# Changing a nanobody against an eL8-family protein

A proline, in a loop between a helix and a strand, lies in the middle of the site, with an arginine and a glutamate on a helix nearby. The target is a ribosomal protein eL8/eL30/eS12/Gadd45 domain-containing protein from Eubacteriales, and the binder is a 118-residue nanobody.

Target sequence: MAGTVLNMIGLARRARQVESGDAAVRSAVGRNKVRLIILAEDAAERTRKAFELVAGDAGIPLISYGSKINLGRILNKPSRSVVAIIDDNFARAIVMAMEKGGGKA

Starting nanobody: QVQLVESGGGLVQPGGSLRLSCVDSRSMISLFIPNWYRQAPGKERELVAALTPVGKTKYADSVKGRFTISRDNAKNTVYLQMRDLKPEDTAVYYCNLRSVGTDVTTPWGQGTQVTVSS

A model of the two together, with the target as the first chain:
């Protein structure tokens, strides 16, 4: 169950439908490209609060999932606190997997 | 910046019906939990109805069996069908969209007034 969300993030990365890191995600939000924001569960409180505000104001769904290390690993990058999904279909698949109980609330 | 727009309120007699609508062109409502709240004068805002992405619903006890939340993803619109309205349902009704598994929501809109009186 938990692996389904992480696998979908990996598929989105291979399809080049992912941005990651504070600056890249904020830029993509400003360009109206972001369909889902994923925060690592161990993201610093300041980062979490900042992106919760960004998501709410922009009308972008946001989930908490994984760890900074796990998100970095699946993206073939250093640890990542924040990830943006650009594609509607990947975003939908991830949200559905989260609701069906695969990820933490 | 997202701004949800509620509509469909009005003056209605007890036992009457209204359908409220909530729309925002930028939001993908299918990925959120749409919520309807209401606030009567002098009272706190209370949750009335919620609808999850997989279709699960939640209703306040006071409206169960009388109110139905729904959405039309093609029109990016959330509805609240209200039937058998009572004076106690008089309030400003608000919608917002909540992210799955969080307390993060879109900002409040201006709401739509529902008044039930004879």
């Amino acid at each position: 169950m938990a692996g389904t969300v992480l696998n979908m993030i990996g598929l989105a990365r291979r399809a080049r439908q992912v941005e990651s890191g504070d600056a890249a995600v904020r830029s993509a939000v400003g360009r109206n490209k972001v369909r889902l924001i994923i925060l690592a569960e161990d993201a610093a409180e300041r980062t979490r609060k900042a992106f919760e505000l960004v998501a709410g104001d922009a009308g972008i769904p946001l989930i908490s999932y994984g760890s900074k290390i796990n998100l970095g690993r699946i993206l073939n990058k250093p640890s990542r606190s924040v990830v943006a999904i650009i594609d509607d279909n990947f975003a939908r698949a991830i949200v559905m997997a989260m609701e069906k109980g695969g990820g933490k609330a | 910046q997202v701004q949800l727009v509620e509509s469909g309120g009005g003056l209605v007699q007890p036992g009457g019906s209204l359908r409220l609508s909530c729309v925002d062109s930028r939001s993908m409502i299918s990925l959120f939990i749409p919520n309807w709240y209401r606030q009567a004068p002098g009272k706190e805002r209370e949750l009335v109805a919620a609808l999850t992405p997989v279709g699960k619903t939640k209703y306040a006890d006071s409206v169960k069996g009388r109110f139905t939340i729904s959405r039309d993803n093609a029109k990016n619109t959330v509805y609240l069908q209200m039937r058998d309205l009572k004076p106690e349902d008089t309030a400003v009704y608000y919608c917002n969209l909540r992210s799955v598994g969080t307390d993060v929501t879109t900002p409040w809109g201006q709401g739509t007034q529902v008044t039930v009186s004879s």

All structures and binding outcomes here are computed by a structure prediction model, not measured. Residues are numbered sequentially along each chain, not by an antibody scheme. Each step alters the reference, the best design so far, which is initially the starting nanobody.

1. With lysine in place of Ser27 and serine in place of Leu31, both in CDR1, is predicted binding stronger or weaker? Result: neither; it is about equal, and the reference stays. Lys27 finds no steady partner. The smaller Ser31 keeps leucine's contact with target Pro61 but not with Ala91 or Arg92. Other contacts shift too, so gains such as binder Val54 meeting target Met96 may offset the losses.

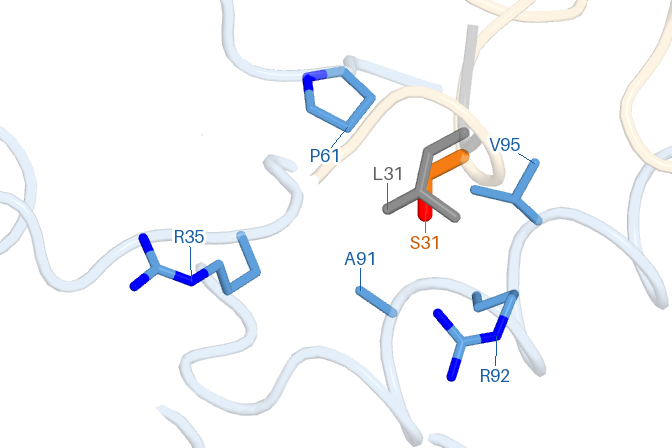
Serine in place of Leu31 near target Pro61, Ala91 and Arg92, with the old side chain gray, the new one orange and target residues blue. The close-ups each come from a single predicted structure, whose polar contacts are dashed; the text follows the consensus of the predictions, so the two can differ.

2. Alanine in place of Ser30 (CDR1), alanine in place of Pro53 (CDR2) and proline in place of Gly101 (CDR3) would impair recognition. True? Result: true; predicted recognition is greatly impaired. In the reference, Ser30 hydrogen-bonds to target Arg92, and Pro53 rests on target Val95 and Met96. The variant cannot be placed reliably, and no single change can be blamed.

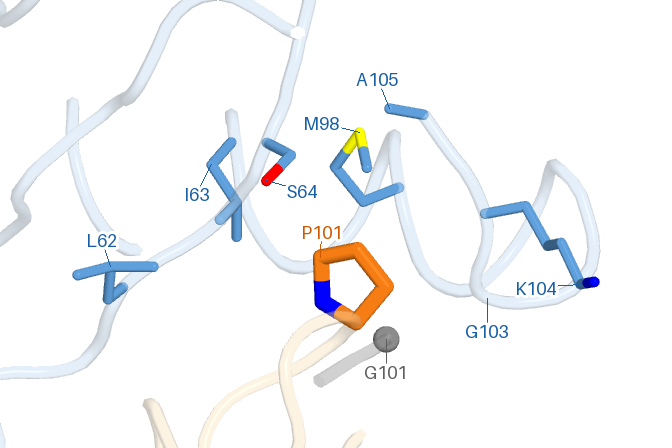
Proline in place of Gly101, near target Ile63, Lys104 and Ala105.

3. Does serine in place of Pro53 make a tighter or a looser binder than the reference? Result: looser, as modelled. Serine hydrogen-bonds to target Glu99 but gives up the nonpolar contact with Val95 and Met96, while binder Thr52 loses its own bond to that glutamate. The new polar contacts apparently do not repay these losses.

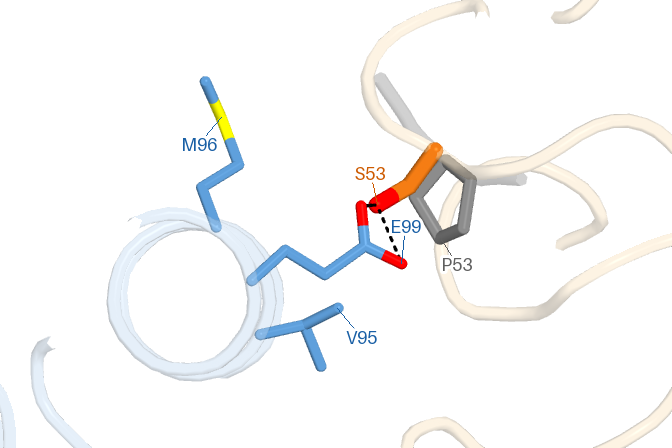
Serine in place of Pro53, beside target Val95, Met96 and Glu99.

4. Suppose CDR3 carries methionine in place of Ser99. Is the binder poorer? Result: yes, it is predicted to be far poorer. Serine lies against target Leu62 and hydrogen-bonds to its backbone. Methionine is longer and lacks the hydroxyl, which may explain why no dependable bound arrangement emerges.

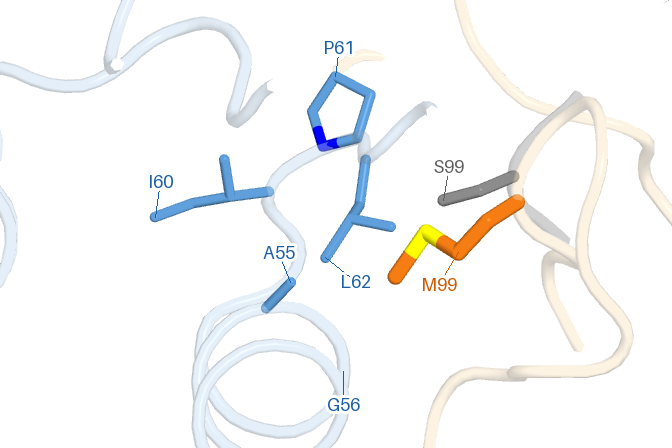
Methionine in place of Ser99, near target Ile60, Pro61 and Leu62.

5. Would the nanobody bind better or worse with arginine in place of Thr52, in CDR2? Result: neither; predicted binding is similar, so threonine stays. A salt bridge replaces threonine's hydrogen bond to target Glu99. However, binder Pro53 leaves target Val95 and Met96, and binder Val54 loses its backbone bond to the glutamate, perhaps cancelling the benefit.

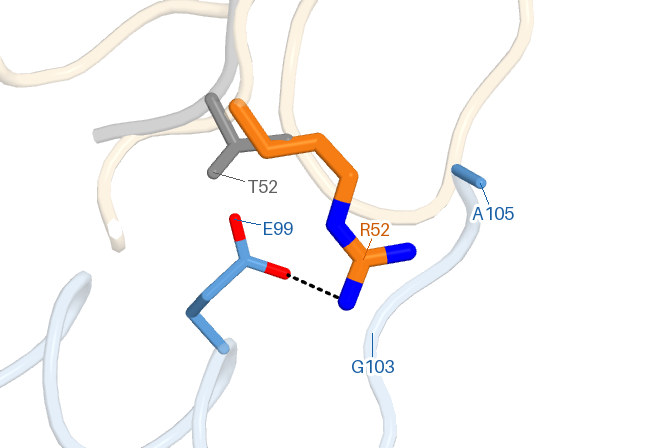
Arginine in place of Thr52, with target Glu99, Gly103 and Ala105.

6. Claim: phenylalanine in place of Pro53, leucine in place of Ser99 and glutamate in place of Val104 (CDR3) improve on the reference. Agree or disagree? Result: disagree; computed binding is far worse. The modelled complex is too uncertain to interpret. Leucine cannot make serine's side-chain hydrogen bond, and glutamate could repel target Glu52, which Val104 touches, but neither effect is isolated.

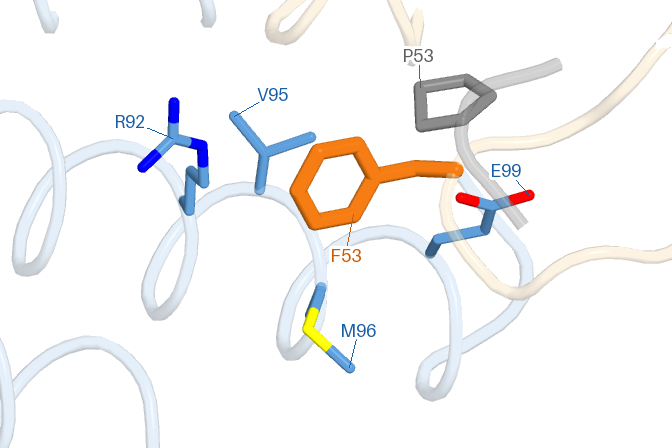
Phenylalanine in place of Pro53, near target Arg92, Val95, Met96 and Glu99.

7. Pick the word for binding with methionine in place of Thr52: stronger or weaker? Result: weaker, by prediction. Methionine still touches target Glu99, but the hydrogen bond is gone. Since threonine and arginine fare alike, this position seems to need a polar partner for the carboxylate.

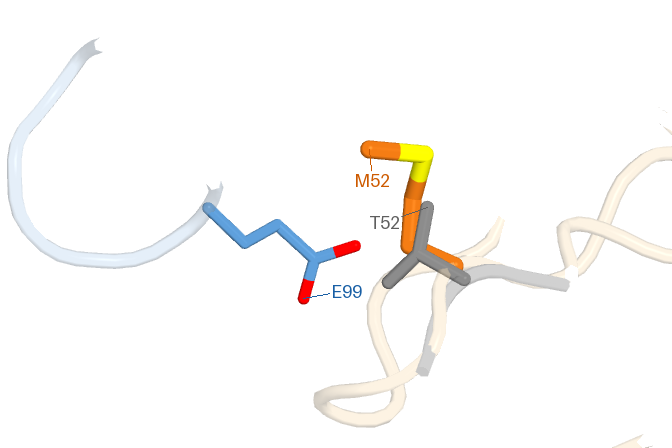
Methionine in place of Thr52, beside target Glu99.

8. Glutamine in place of Arg26 (CDR1), tyrosine in place of Leu31 and aspartate in place of Pro53 would impair recognition. True? Result: true; modelled recognition falls sharply. The original residues hydrogen-bond to target Asn32, cover the patch around Pro61 and touch Val95, respectively. Bulk or charge on nonpolar surfaces could be costly, but there is no trustworthy structure to show the cause.

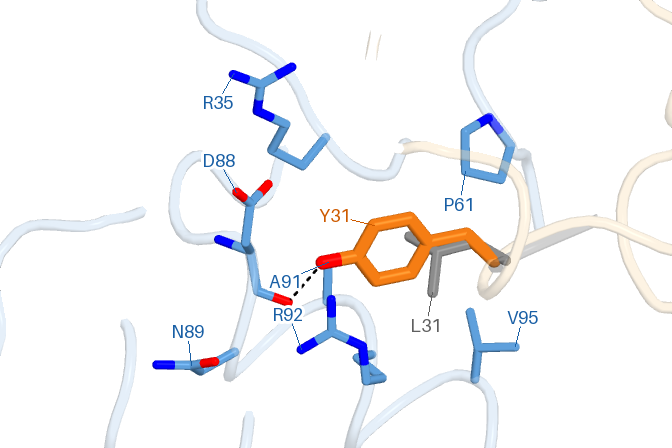
Tyrosine in place of Leu31, near target Pro61, Ala91, Arg92 and Val95.

9. Is the variant with isoleucine in place of Phe32, in CDR1, tighter or looser than the reference? Result: far looser, in the prediction. The aromatic ring spans target Gly59, Ile60 and Pro61, whereas isoleucine reaches only the proline. A broad, flat side chain probably fits this loop better than a branched one.

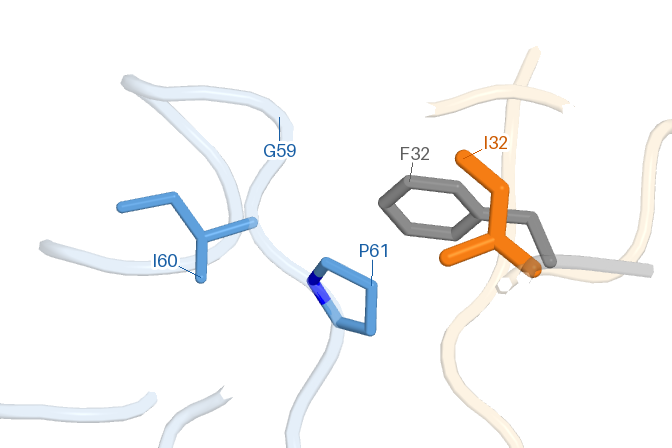
Isoleucine in place of Phe32, beside target Gly59, Ile60 and Pro61.

10. Suppose CDR1 has threonine in place of Pro34. Does the binder become poorer? Result: no, it is predicted to be better, and it becomes the reference. Neither residue has a steady target contact. Elsewhere, binder Val54 gains target Met96 and binder Met28 loses target Asp88. The contacts do not explain the gain; an effect on loop shape is possible.

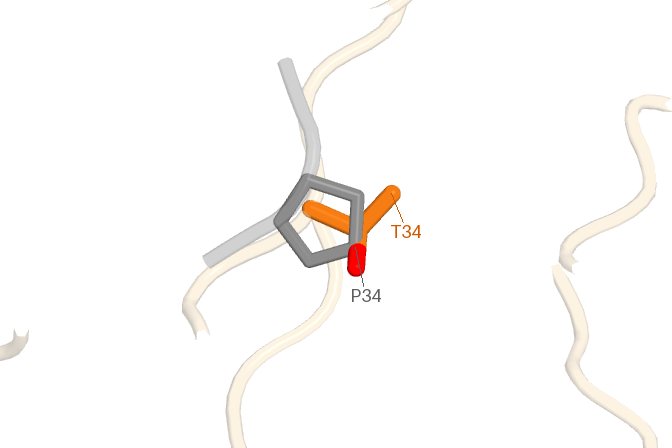
Threonine in place of Pro34, with no target residue close enough to draw.

11. Is binding better or worse with tyrosine in place of Pro53? Result: much worse, as computed. Tyrosine keeps target Val95 and adds Met96, and its backbone bonds to Glu99 while that of binder Val54 lets go. These contacts hardly explain so large a drop; proline's compact, rigid ring may be holding CDR2 in shape.

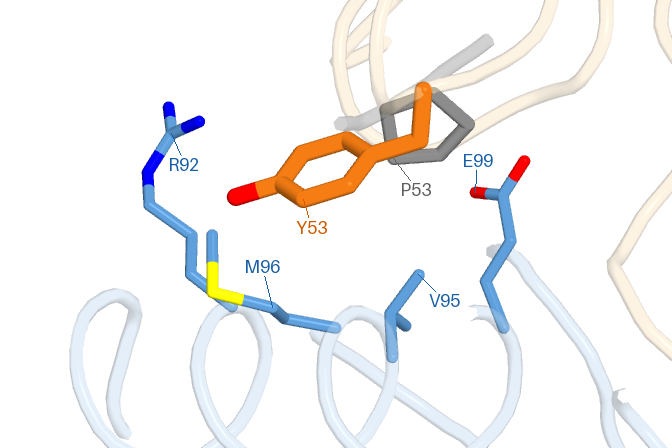
Tyrosine in place of Pro53, near target Arg92, Val95, Met96 and Glu99.

12. Claim: proline in place of Gly101, alone, beats the reference. Agree or disagree? Result: disagree; it is expected to bind worse. Glycine only grazes target Ala105, while proline settles against Ile63 and neighbouring binder Val100 loses target Glu99. Proline may restrict a backbone that needs glycine's freedom.

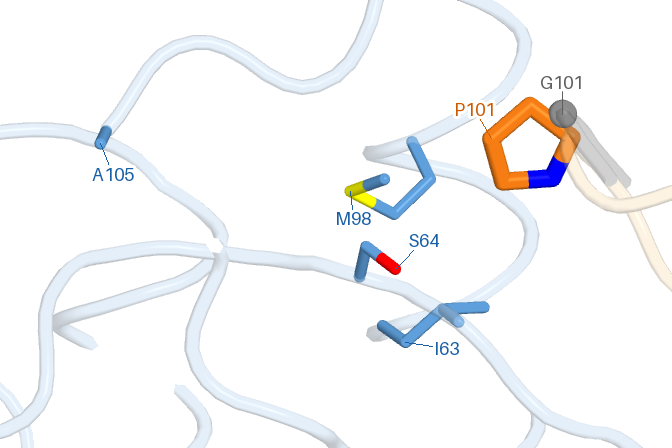
Proline in place of Gly101, near target Ile63, Ser64, Met98 and Ala105.

13. With phenylalanine in place of Ser30, threonine in place of Lys56 (CDR2) and isoleucine in place of Thr105 (CDR3), is binding stronger or weaker? Result: weaker, the model predicts. Phe30 leans on target Arg92 without serine's hydrogen bond. The other two positions have little target contact before or after, making the lost bond a plausible but unproven cause.

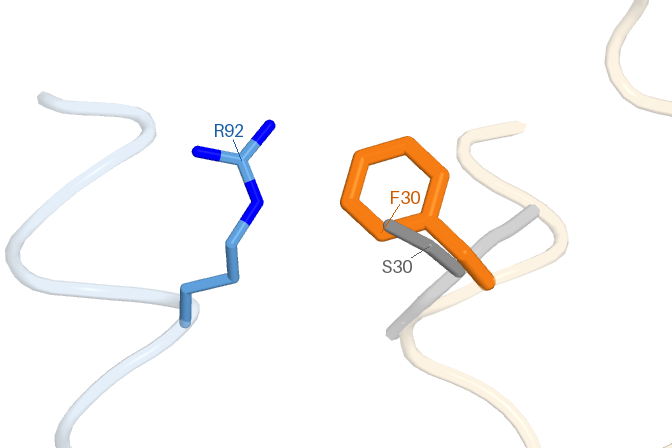
Phenylalanine in place of Ser30, beside target Arg92.

14. Aspartate in place of Ser30, leucine in place of Val54 (CDR2) and arginine in place of Thr106 (CDR3) would impair recognition. True? Result: not true; predicted recognition improves, and all three changes enter the reference. Asp30 turns the hydrogen bond with positively charged target Arg92 into a salt bridge. Leu54 keeps valine's contacts with target Met96, Glu99 and Lys100. Arg106 bonds to the backbone of target Gly56, which threonine only brushes, and touches Gly59. The credit cannot be divided among them.

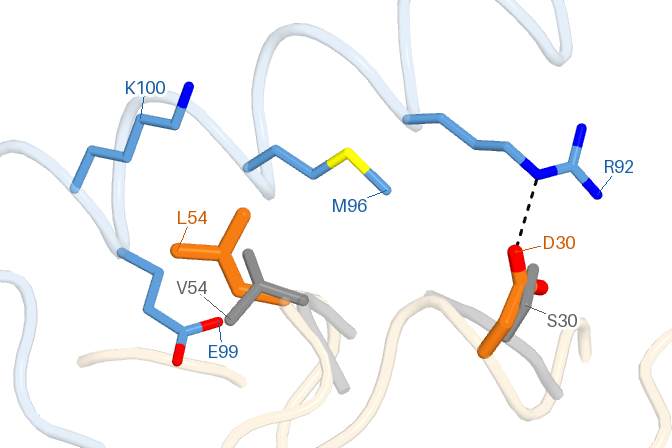
Leucine in place of Val54 and aspartate in place of Ser30, with target Arg92, Met96, Glu99 and Lys100.

15. Do leucine in place of Arg26, isoleucine in place of Leu31 and arginine in place of Pro53 give a tighter or a looser binder? Result: a far looser one, as modelled. Leu26 loses only glancing contacts, and Ile31 keeps leucine's partners. Arg53 gives up target Val95 and brings a positive charge near target Arg92, so repulsion and the loss of proline are the likeliest causes.

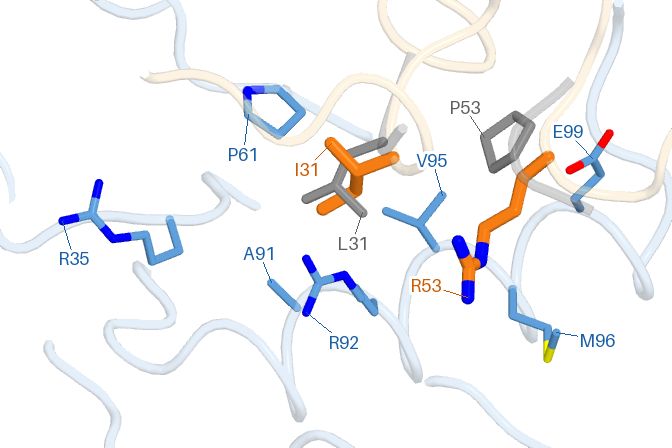
Isoleucine in place of Leu31 and arginine in place of Pro53, near target Pro61, Arg92, Val95 and Glu99.

16. Suppose histidine stands in place of Val104. Is the binder poorer? Result: no, it is predicted to be about as good, and valine stays. Histidine keeps the contact with target Glu52, bonds to its backbone and reaches Ala55 and Leu62. The added contacts bring no evident gain.

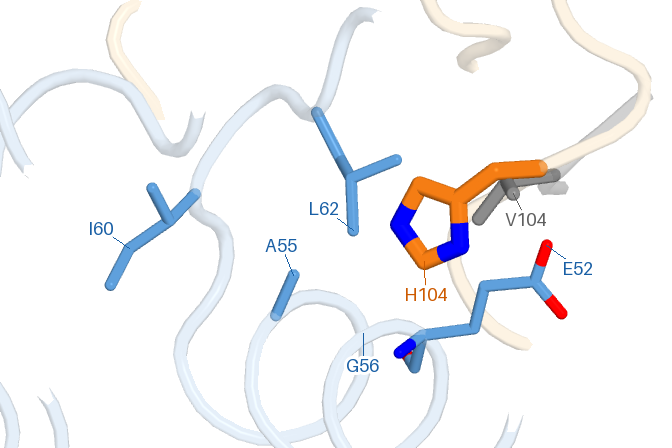
Histidine in place of Val104, near target Glu52, Ala55 and Leu62.

17. Would binding be better or worse with valine in place of Leu31 and threonine in place of Arg106? Result: better, by prediction, and both changes are kept. Val31 loses target Ala91 but holds Pro61, Arg92 and Val95, while the restored Thr106 drops the bond to target Gly56. Binder Asp30 now also lies against target Arg92, and binder Phe32 regains target Gly59. The shorter valine may let CDR1 settle closer, though neither change is tested alone.

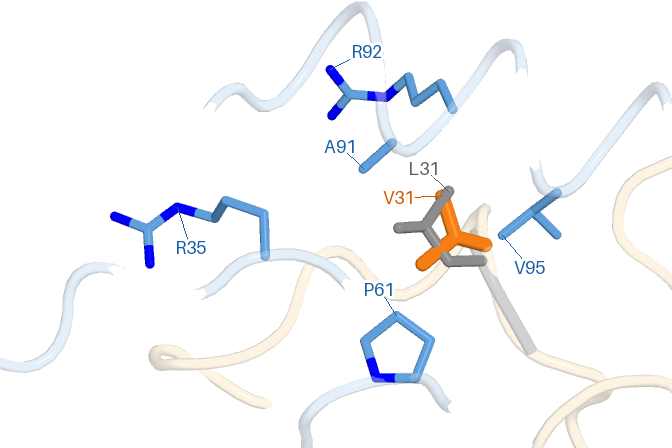
Valine in place of Leu31, near target Pro61, Ala91, Arg92 and Val95.

The design from step 17 is the best overall, with a confidently modelled interface and far better predicted binding than the start. It carries aspartate in place of Ser30, valine in place of Leu31, threonine in place of Pro34 and leucine in place of Val54.

Final nanobody: QVQLVESGGGLVQPGGSLRLSCVDSRSMIDVFITNWYRQAPGKERELVAALTPLGKTKYADSVKGRFTISRDNAKNTVYLQMRDLKPEDTAVYYCNLRSVGTDVTTPWGQGTQVTVSS

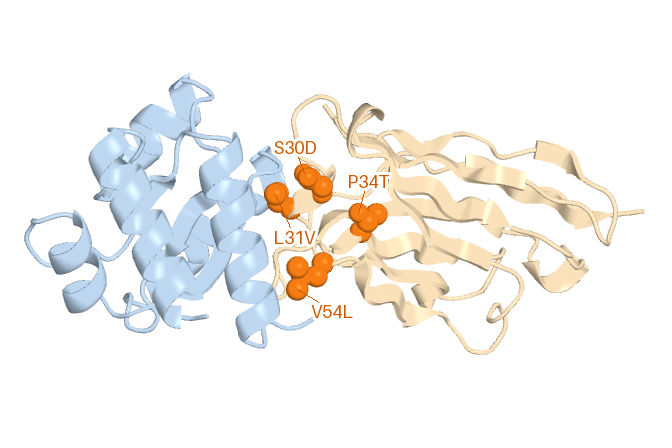
The final complex, with the target pale blue, the binder pale orange and the side chains that differ from the start as orange spheres.

In CDR1, the predictions favor an aromatic ring at 32 across the target's Gly59 to Pro61 loop, and threonine over proline at 34. On the evidence of combined changes, they also favor aspartate at 30 facing target Arg92 and a compact nonpolar residue at 31. In CDR2, they favor a hydrogen-bond donor at 52 for target Glu99, proline at 53 on target Val95, and an aliphatic residue at 54 along the same helix. In CDR3, they favor a small serine at 99 bonded to the backbone of target Leu62, and glycine at 101. The things to avoid are replacing binder Pro53, shrinking Phe32 to isoleucine, putting long nonpolar side chains at 52 or 99, and stiffening position 101 with proline.